# Shaping a nanobody interface against SdhE

The target is the FAD assembly factor SdhE from Thiotrichaceae, a member of a family of small proteins that help attach flavin to succinate dehydrogenase.

Target sequence: MTEQQQAERLVRLRWACRRTLQALDRPLGNFLRDCFQSLDMGEQFAFERLLKSKDQEILDWLIGNRQPRDTGMCAIIEKVRQHHDNTAGE

The binder is a nanobody, a single antibody domain whose framework carries the loops CDR1, CDR2 and CDR3.

Starting design: QVQLVESGGGLVQAGGSLRLSCAASGFTVSDYSNAWFRRAPGKEREFVAAISPGDGSTFYTDSVKGRFTISRDHAKNTVSLQMNSLRPEDTAVYYCATYDESLDKVYWGQGTRVTVSA

Backbone model:
Amino acid sequence: MTEQQQAERLVRLRWACRRTLQALDRPLGNFLRDCFQSLDMGEQFAFERLLKSKDQEILDWLIGNRQPRDTGMCAIIEKVRQHHDNTAGE
Amino acid sequence: QVQLVESGGGLVQAGGSLRLSCAASGFTVSDYSNAWFRRAPGKEREFVAAISPGDGSTFYTDSVKGRFTISRDHAKNTVSLQMNSLRPEDTAVYYCATYDESLDKVYWGQGTRVTVSA
């Protein structure tokens, strides 16, 4: 992946983290900003799959009401939630 | 007061072209990141194109590369989306969006409908 292609991917993802359900904006956006580039390739793909899900599904997964069927998605949800809990003070 | 008003939607045959316009008020478009999104029937809103503040670098989702062009006009304070070689799967409501980084807030327009017939 070229440097230009990587920049395009990050811009697209930054916009994809901005949701109609505003409660999702900070958990998703902060994770993209702080954690995404440290993820391995499979984890990055799982986060991208997460962003293609409906807002209510993502919210339900983050608050623990439901679990995705996809094991990789479960793992990435836990990382998103953990990061949000660790930074939620401000 | 930030406002975004889209225009230029309509009915067009496949292979045709449309130009969408987004009139912005309450801010200067070149100072902010601006984007177009679309929402096809039964689907979530998806990213189409963006233009960066300052230098005006452009970014596109893969399905529209080479067919769509995002641009801005500083004098008119507008953001535009030129859509060429339209296909039925481009049928959607198209939304203009602006990101205010200082407030960490996205402003959305009301949308303009584009229908591409076979």
């Amino acid at each position: 992946m070229t440097e230009q292609q990587q920049a395009e991917r990050l811009v697209r993802l930054r916009w994809a983290c901005r949701r109609t359900l505003q409660a999702l904006d900070r958990p998703l956006g902060n994770f993209l900003r702080d954690c995404f580039q440290s993820l391995d390739m499979g984890e990055q793909f799982a986060f991208e799959r997460l962003l293609k899900s409906k807002d209510q599904e993502i919210l339900d997964w983050l608050i623990g009401n439901r679990q995705p069927r996809d094991t990789g998605m479960c793992a990435i949800i836990e990382k998103v939630r953990q990061h949000h809990d660790n930074t939620a003070g401000e | 007061q930030v406002q975004l008003v889209e225009s230029g939607g309509g009915l067009v045959q496949a292979g045709g072209s449309l130009r969408l316009s987004c009139a912005a008020s309450g801010f200067t478009v070149s100072d902010y990141s601006n984007a177009w999104f679309r929402r096809a029937p039964g689907k979530e809103r998806e990213f189409v194109a963006a233009i960066s503040p300052g230098d005006g670098s452009t970014f596109y989702t893969d399905s529209v590369k080479g067919r769509f062009t995002i641009s801005r006009d500083h004098a008119k304070n507008t953001v535009s989306l030129q859509m060429n070689s339209l296909r039925p799967e481009d049928t959607a409501v198209y939304y203009c969006a602006t990101y205010d980084e200082s407030l960490d807030k996205v402003y959305w327009g009301q949308g303009t409908r584009v229908t591409v017939s076979a």

The site on the target includes Glu8, Val11, Arg12, Trp15, Gln22, Asp25, Arg26, Asn30 and Asp55 in helices, and Arg18, Arg19, Thr20 and Lys54 in loops. Numbering runs sequentially along each chain and follows no antibody scheme.

All structures and changes in binding described here come from computation, not from measurement. Each design makes one or more swaps in the parent, meaning the best design so far, and is compared with it.

## CDR2 opposite the target's N-terminal region

The first design pairs S52E with P53K in CDR2, and the predicted effect is positive. The starting nanobody cannot be placed reliably on the target, whereas this one can, with its Glu52 forming a salt bridge to target Arg14. Binder Lys53 finds no lasting partner. The charge pairing is a plausible cause, though the swaps arrive together and neither can take sole credit. Both are carried forward.

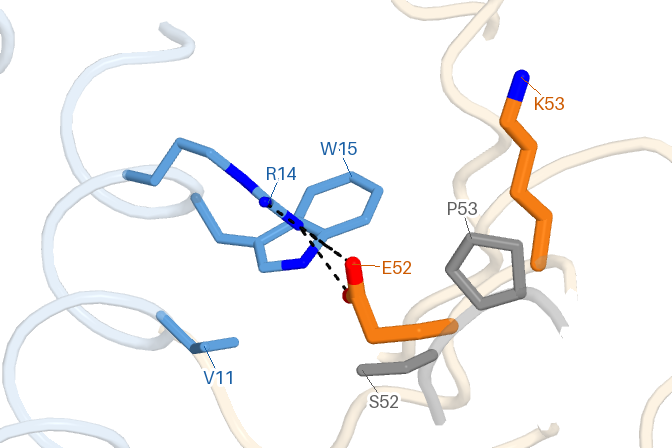
S52E and P53K, with old side chains in gray, new ones in orange, and target Val11, Arg14 and Trp15 in blue. These views use one predicted model apiece and draw its polar contacts as dashes; only those that persist from model to model count as bonds in the text.

F59Y, also in CDR2, leaves predicted binding about the same. Binder Phe59 rests against target Glu8 and Val11, and tyrosine does likewise. Its extra hydroxyl seems to bring neither benefit nor cost, and the parent keeps Phe59.

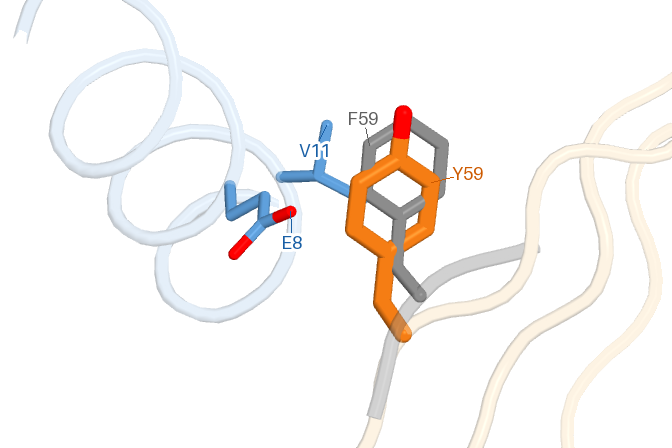
F59Y beside target Glu8 and Val11.

E52Y is predicted to impair binding severely. Tyrosine cannot make the salt bridge that binder Glu52 forms with target Arg14, and the nanobody no longer has a dependable placement. The lost charge, the bulky ring or both could be responsible. Glu52 stays.

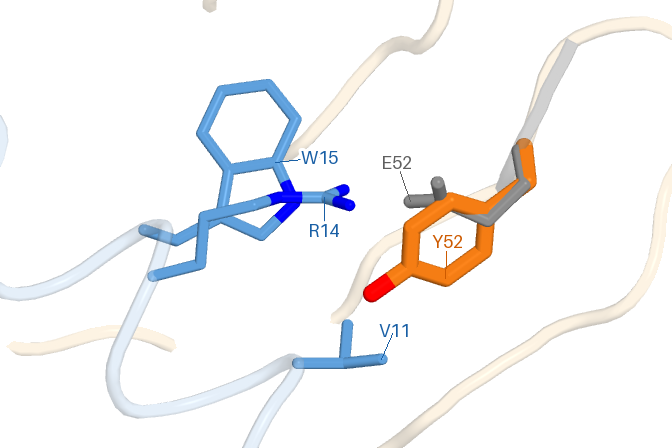
E52Y laid onto the parent's pose, with target Val11, Arg14 and Trp15.

## Contacts across the CDR loops

In CDR3, D104S and K105V together have a strongly negative predicted effect. In the parent, Asp104 forms salt bridges with target Arg18 and Arg26 and a backbone hydrogen bond to Arg18, while binder Lys105 has no consistent contact. The new design yields no trustworthy pose and is dropped. Losing the carboxylate is the likelier cause, although this pair does not separate the swaps.

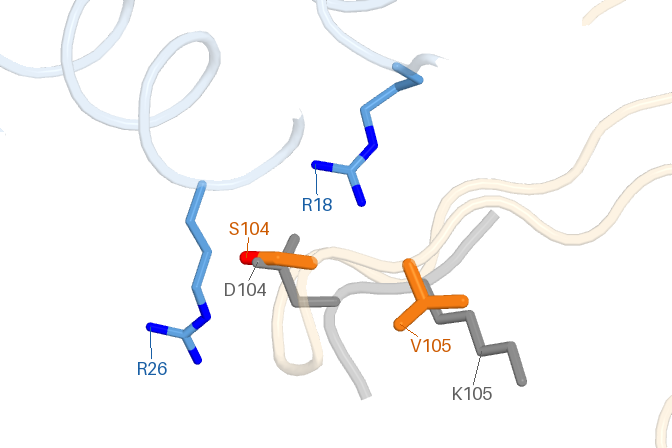
D104S and K105V with target Arg18 and Arg26.

With S33L in CDR1, predicted binding falls sharply. Binder Ser33 only grazes target Trp15, yet with leucine there the nanobody's position becomes uncertain. A light contact need not mean spare room, and the larger, branched side chain may crowd the indole ring. The parent retains serine.

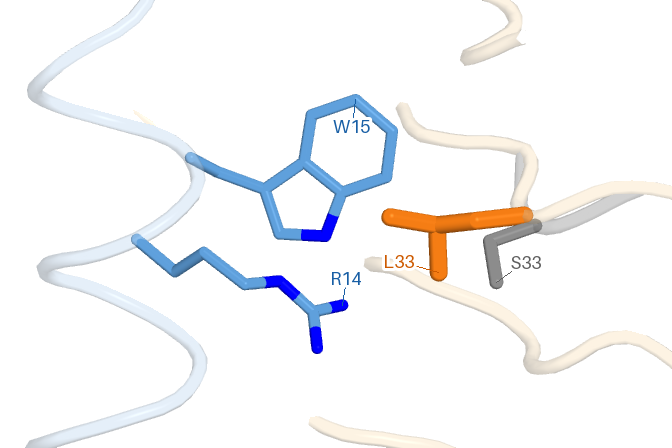
S33L laid onto the parent's pose, near target Arg14 and Trp15.

Back in CDR2, E52L is predicted to impair binding greatly. The salt bridge to target Arg14 goes, and so does any well-defined pose. Since an aliphatic replacement fails as an aromatic one did, the position probably depends on glutamate's charge or its ability to accept hydrogen bonds. The swap is discarded.

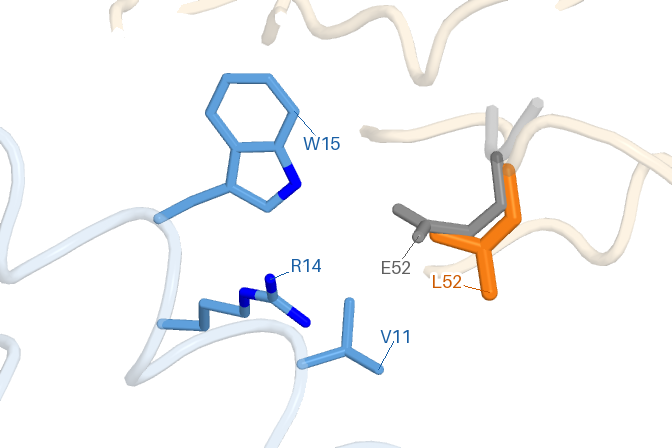
E52L with target Val11, Arg14 and Trp15.

## CDR3 beside target Arg18 and Arg26

The predicted effect of V106T in CDR3 is positive. Threonine lies against target Arg18 just as valine does, and binder Tyr99 now packs against that arginine too. The swap preserves the branched shape while turning a methyl into a hydroxyl, which may suit such charged surroundings, although no new hydrogen bond appears. This design becomes the parent.

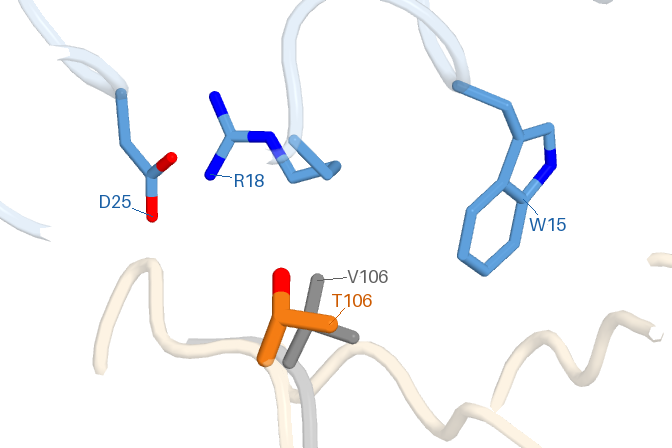
V106T among target Trp15, Arg18 and Asp25.

L103R, in the same loop, has an essentially neutral predicted effect. Binder Leu103 just brushes target Arg26, while Arg103 makes a backbone hydrogen bond to it. Such a bond does not require arginine's side chain, and here it brings no evident advantage. Leu103 remains.

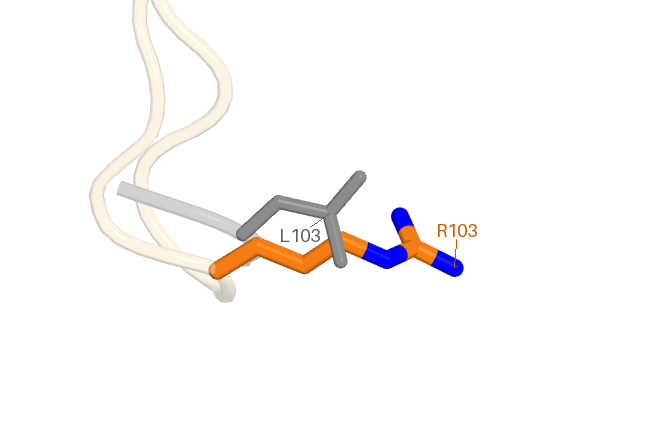
L103R, with no target residue near enough to be drawn.

Combining F59Y with L103R makes little difference to predicted binding. Binder Tyr59 keeps phenylalanine's packing against target Glu8 and Val11, and this time binder Arg103 only skims target Arg26, as leucine does. These individually neutral swaps show no sign of helping each other, so the parent stands.

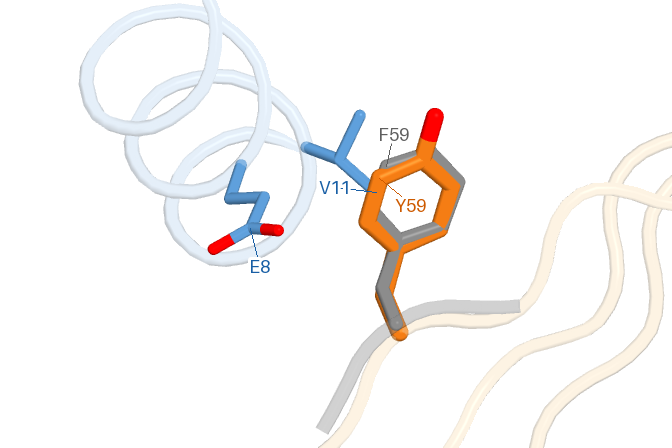
The F59Y swap of the combined design, with target Glu8 and Val11.

D104L on its own is predicted to impair binding heavily. Leucine packs against target Arg26 but gives up aspartate's salt bridges to target Arg18 and Arg26. Hydrogen bonds appear from binder Leu103 to target Arg26 and from binder Thr106 to target Asp25. Meanwhile, framework Arg45 loses its hydrogen bond to target Thr20, and framework Phe47 leaves target Arg12. The new contacts apparently cannot replace a negative charge beside the arginines, and Asp104 is kept.

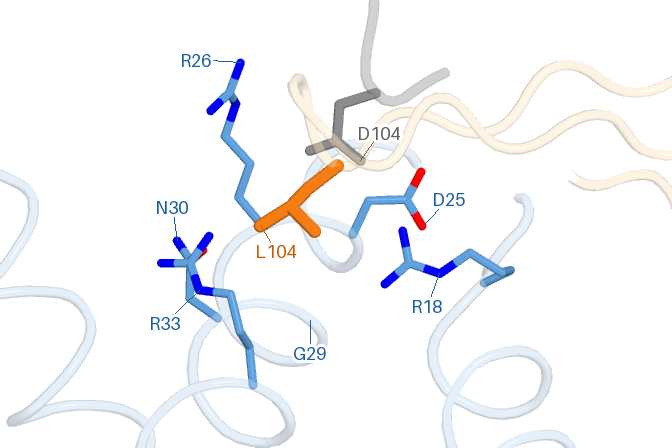
D104L with target Arg18, Asp25, Arg26, Gly29, Asn30 and Arg33.

## Around target Trp15 and along CDR3

A35F in CDR1 comes with Y99F in CDR3, and the predicted effect is strongly negative. In the parent, Ala35 sits against target Trp15, and Tyr99 against target Trp15 and Arg18. The nanobody now adopts a different pose, with its Phe35 on target Val11 and Arg14 and its Phe99 on target Val11, Arg12 and Trp15. Replacing a methyl with a large aromatic group may force the move, though the missing tyrosine hydroxyl could also matter. Neither swap is kept.

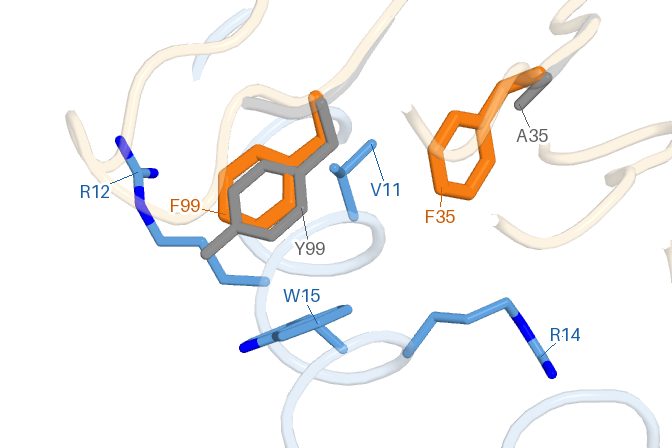
A35F and Y99F, with the parent laid onto the new pose beside target Val11, Arg12, Arg14 and Trp15.

K105L in CDR3 is predicted to improve binding. Binder Lys105 makes only glancing contact with target Gln22, and leucine has no stable partner, so direct contacts do not explain the gain. Elsewhere, binder Arg45 now packs against target Thr20, and binder Leu103 gains a backbone hydrogen bond to target Arg26. Removing a positive charge near an arginine-rich surface may help the loop settle. This design is the new parent.

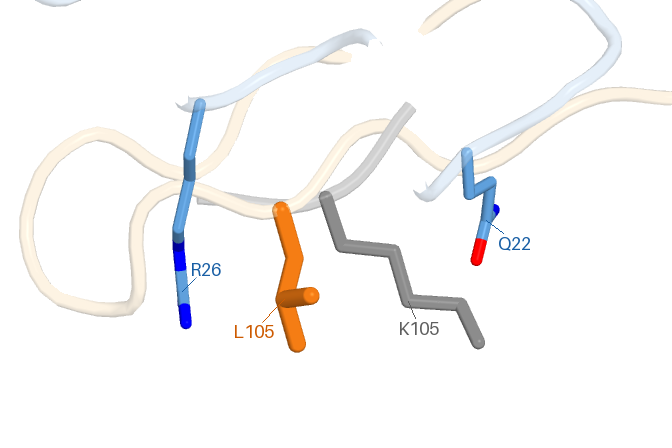
K105L near target Gln22 and Arg26.

Predicted binding hardly moves with L103H. The backbone hydrogen bond from binder Leu103 to target Arg26 gives way to a faint touch from histidine. Together with the arginine swap, this suggests that neither the bond nor the particular side chain counts for much. The parent is unchanged.

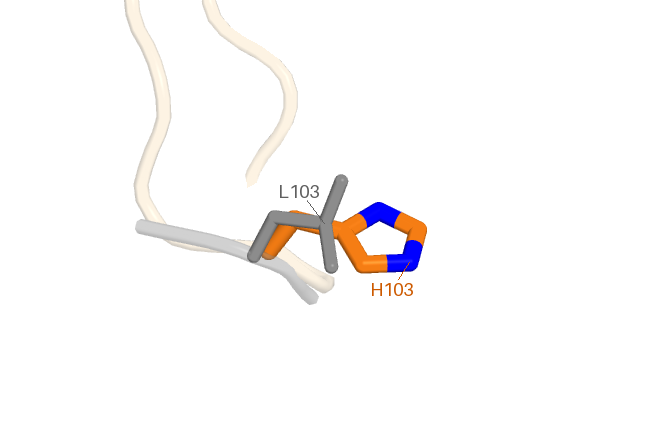
L103H, with no target residue within drawing distance.

For A35M in CDR1, the predicted effect is negative and large. Methionine still packs against target Trp15, but other contacts shift. Binder Glu44 meets target Ser53, binder Asp62 forms a salt bridge with target Arg12, and binder Asp104 gains a backbone hydrogen bond to target Arg18. Lost are the hydrogen bonds from binder Arg45 to target Thr20 and from binder Leu103 to target Arg26. The longer side chain plausibly disturbs a close fit around the tryptophan, and Ala35 stays.

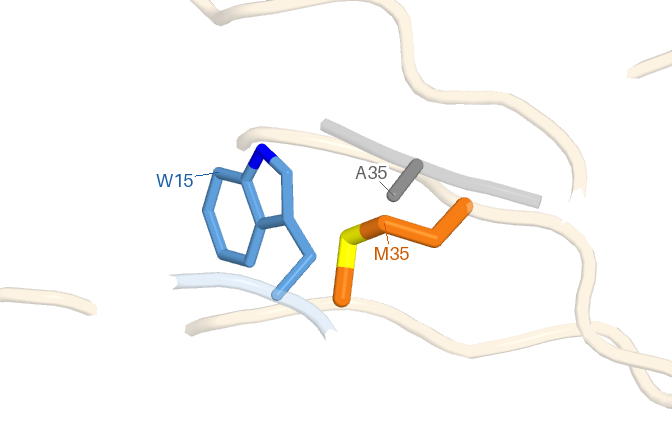
A35M against target Trp15.

## The CDR2 and CDR3 flanks

F59M in CDR2 and D104N in CDR3 are together predicted to impair binding severely. The parent's Phe59 lies on target Glu8 and Val11, while its Asp104 pairs with target Arg18 and Arg26 and also packs against the latter. After the swaps, no reliable pose emerges. Asparagine has nearly aspartate's shape without its charge, so the result fits the earlier losses at 104, though methionine may contribute. The design is set aside.

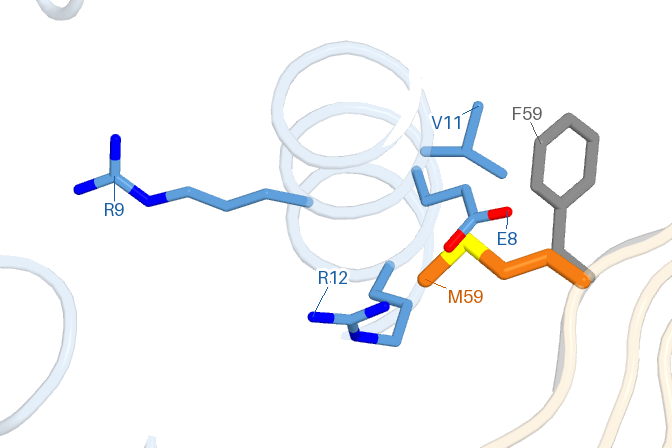
F59M laid onto the parent's pose, with target Glu8, Arg9, Val11 and Arg12.

Y99E with T106K, both in CDR3, has a strongly negative predicted effect. Binder Glu99 retains tyrosine's contacts with target Trp15 and Arg18 and adds salt bridges to target Arg14 and Arg18. Binder Lys106 packs and pairs with target Asp25 and hydrogen bonds to the backbone of target Arg19. Like threonine, it lies against target Arg18, but now puts positive charge beside it.

Binder Leu103 also trades its hydrogen bond to target Arg26 for contact with target Gly29, and binder Asp104 loses its salt bridge to target Arg18. That loss, the repulsion and the missing aromatic ring may outweigh the new charge pairs. The parent keeps Tyr99 and Thr106.

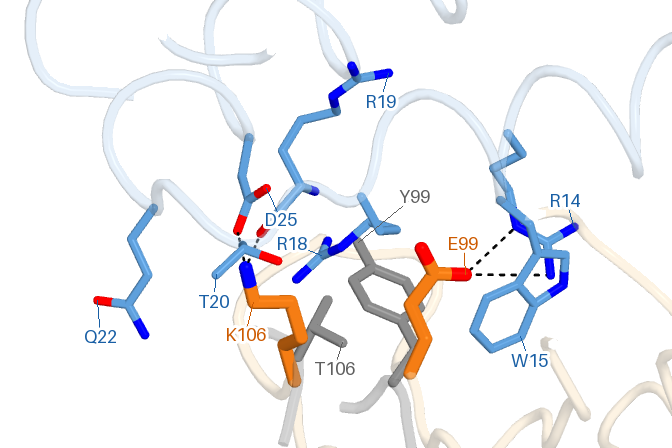
Y99E and T106K with target Arg14, Trp15, Arg18, Arg19, Thr20, Gln22 and Asp25.

F59Q in CDR2 is predicted to leave binding much as it is. Glutamine preserves the packing against target Glu8 and Val11 and adds a hydrogen bond to target Arg12, while framework Lys65 loses its salt bridge to target Glu8. Gain and loss may cancel, and an aromatic ring seems dispensable here. The swap is not carried forward.

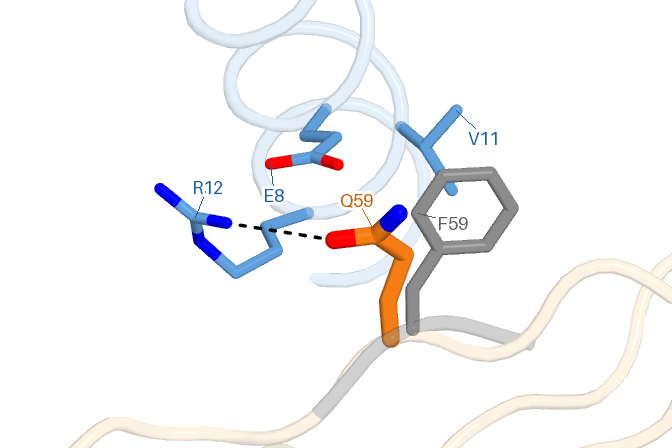
F59Q beside target Glu8, Val11 and Arg12.

## The interface as a whole

The best design overall carries S52E, P53K, K105L and V106T. Its interface is modelled with confidence, and it is predicted to bind far better than the starting nanobody.

Final design: QVQLVESGGGLVQAGGSLRLSCAASGFTVSDYSNAWFRRAPGKEREFVAAIEKGDGSTFYTDSVKGRFTISRDHAKNTVSLQMNSLRPEDTAVYYCATYDESLDLTYWGQGTRVTVSA

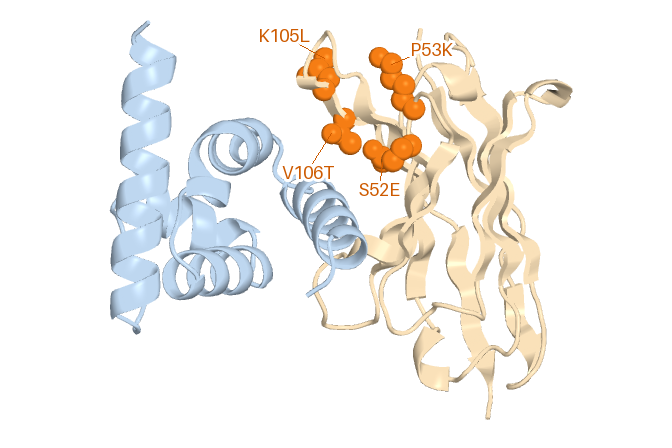
The whole final complex, with the target in pale blue, the binder in pale orange and the side chains that differ from the start as orange spheres.

The predictions favor acidic side chains at binder positions 52 and 104. Asp104 pairs with target Arg18 and Arg26. Glu52 pairs with target Arg14 in earlier models and hydrogen bonds to target Trp15 in the final one, so its exact partner is less certain. Every design that removes either acid is predicted to bind far worse.

Target Trp15 is the centre of the packing, surrounded by binder Ser33, Ala35 and Ala50 and the aromatic rings of binder Phe37, Phe47 and Tyr99. Target Arg18 lies against binder Tyr99, Thr106 and Trp108, with small, polar threonine preferred over valine at 106. Framework Arg45 adds a hydrogen bond to target Thr20, though no swap tests the framework directly. Leucine is favored over lysine at binder position 105, seemingly for indirect reasons, while 59 and 103 accept several side chains without benefit.

Against this site, then, the predictions favor a binder that keeps its acids at 52 and 104, small residues at 33 and 35, and uncharged packing against target Arg18. They argue against adding bulk beside target Trp15, neutralizing either acid, or placing glutamate at 99 together with lysine at 106.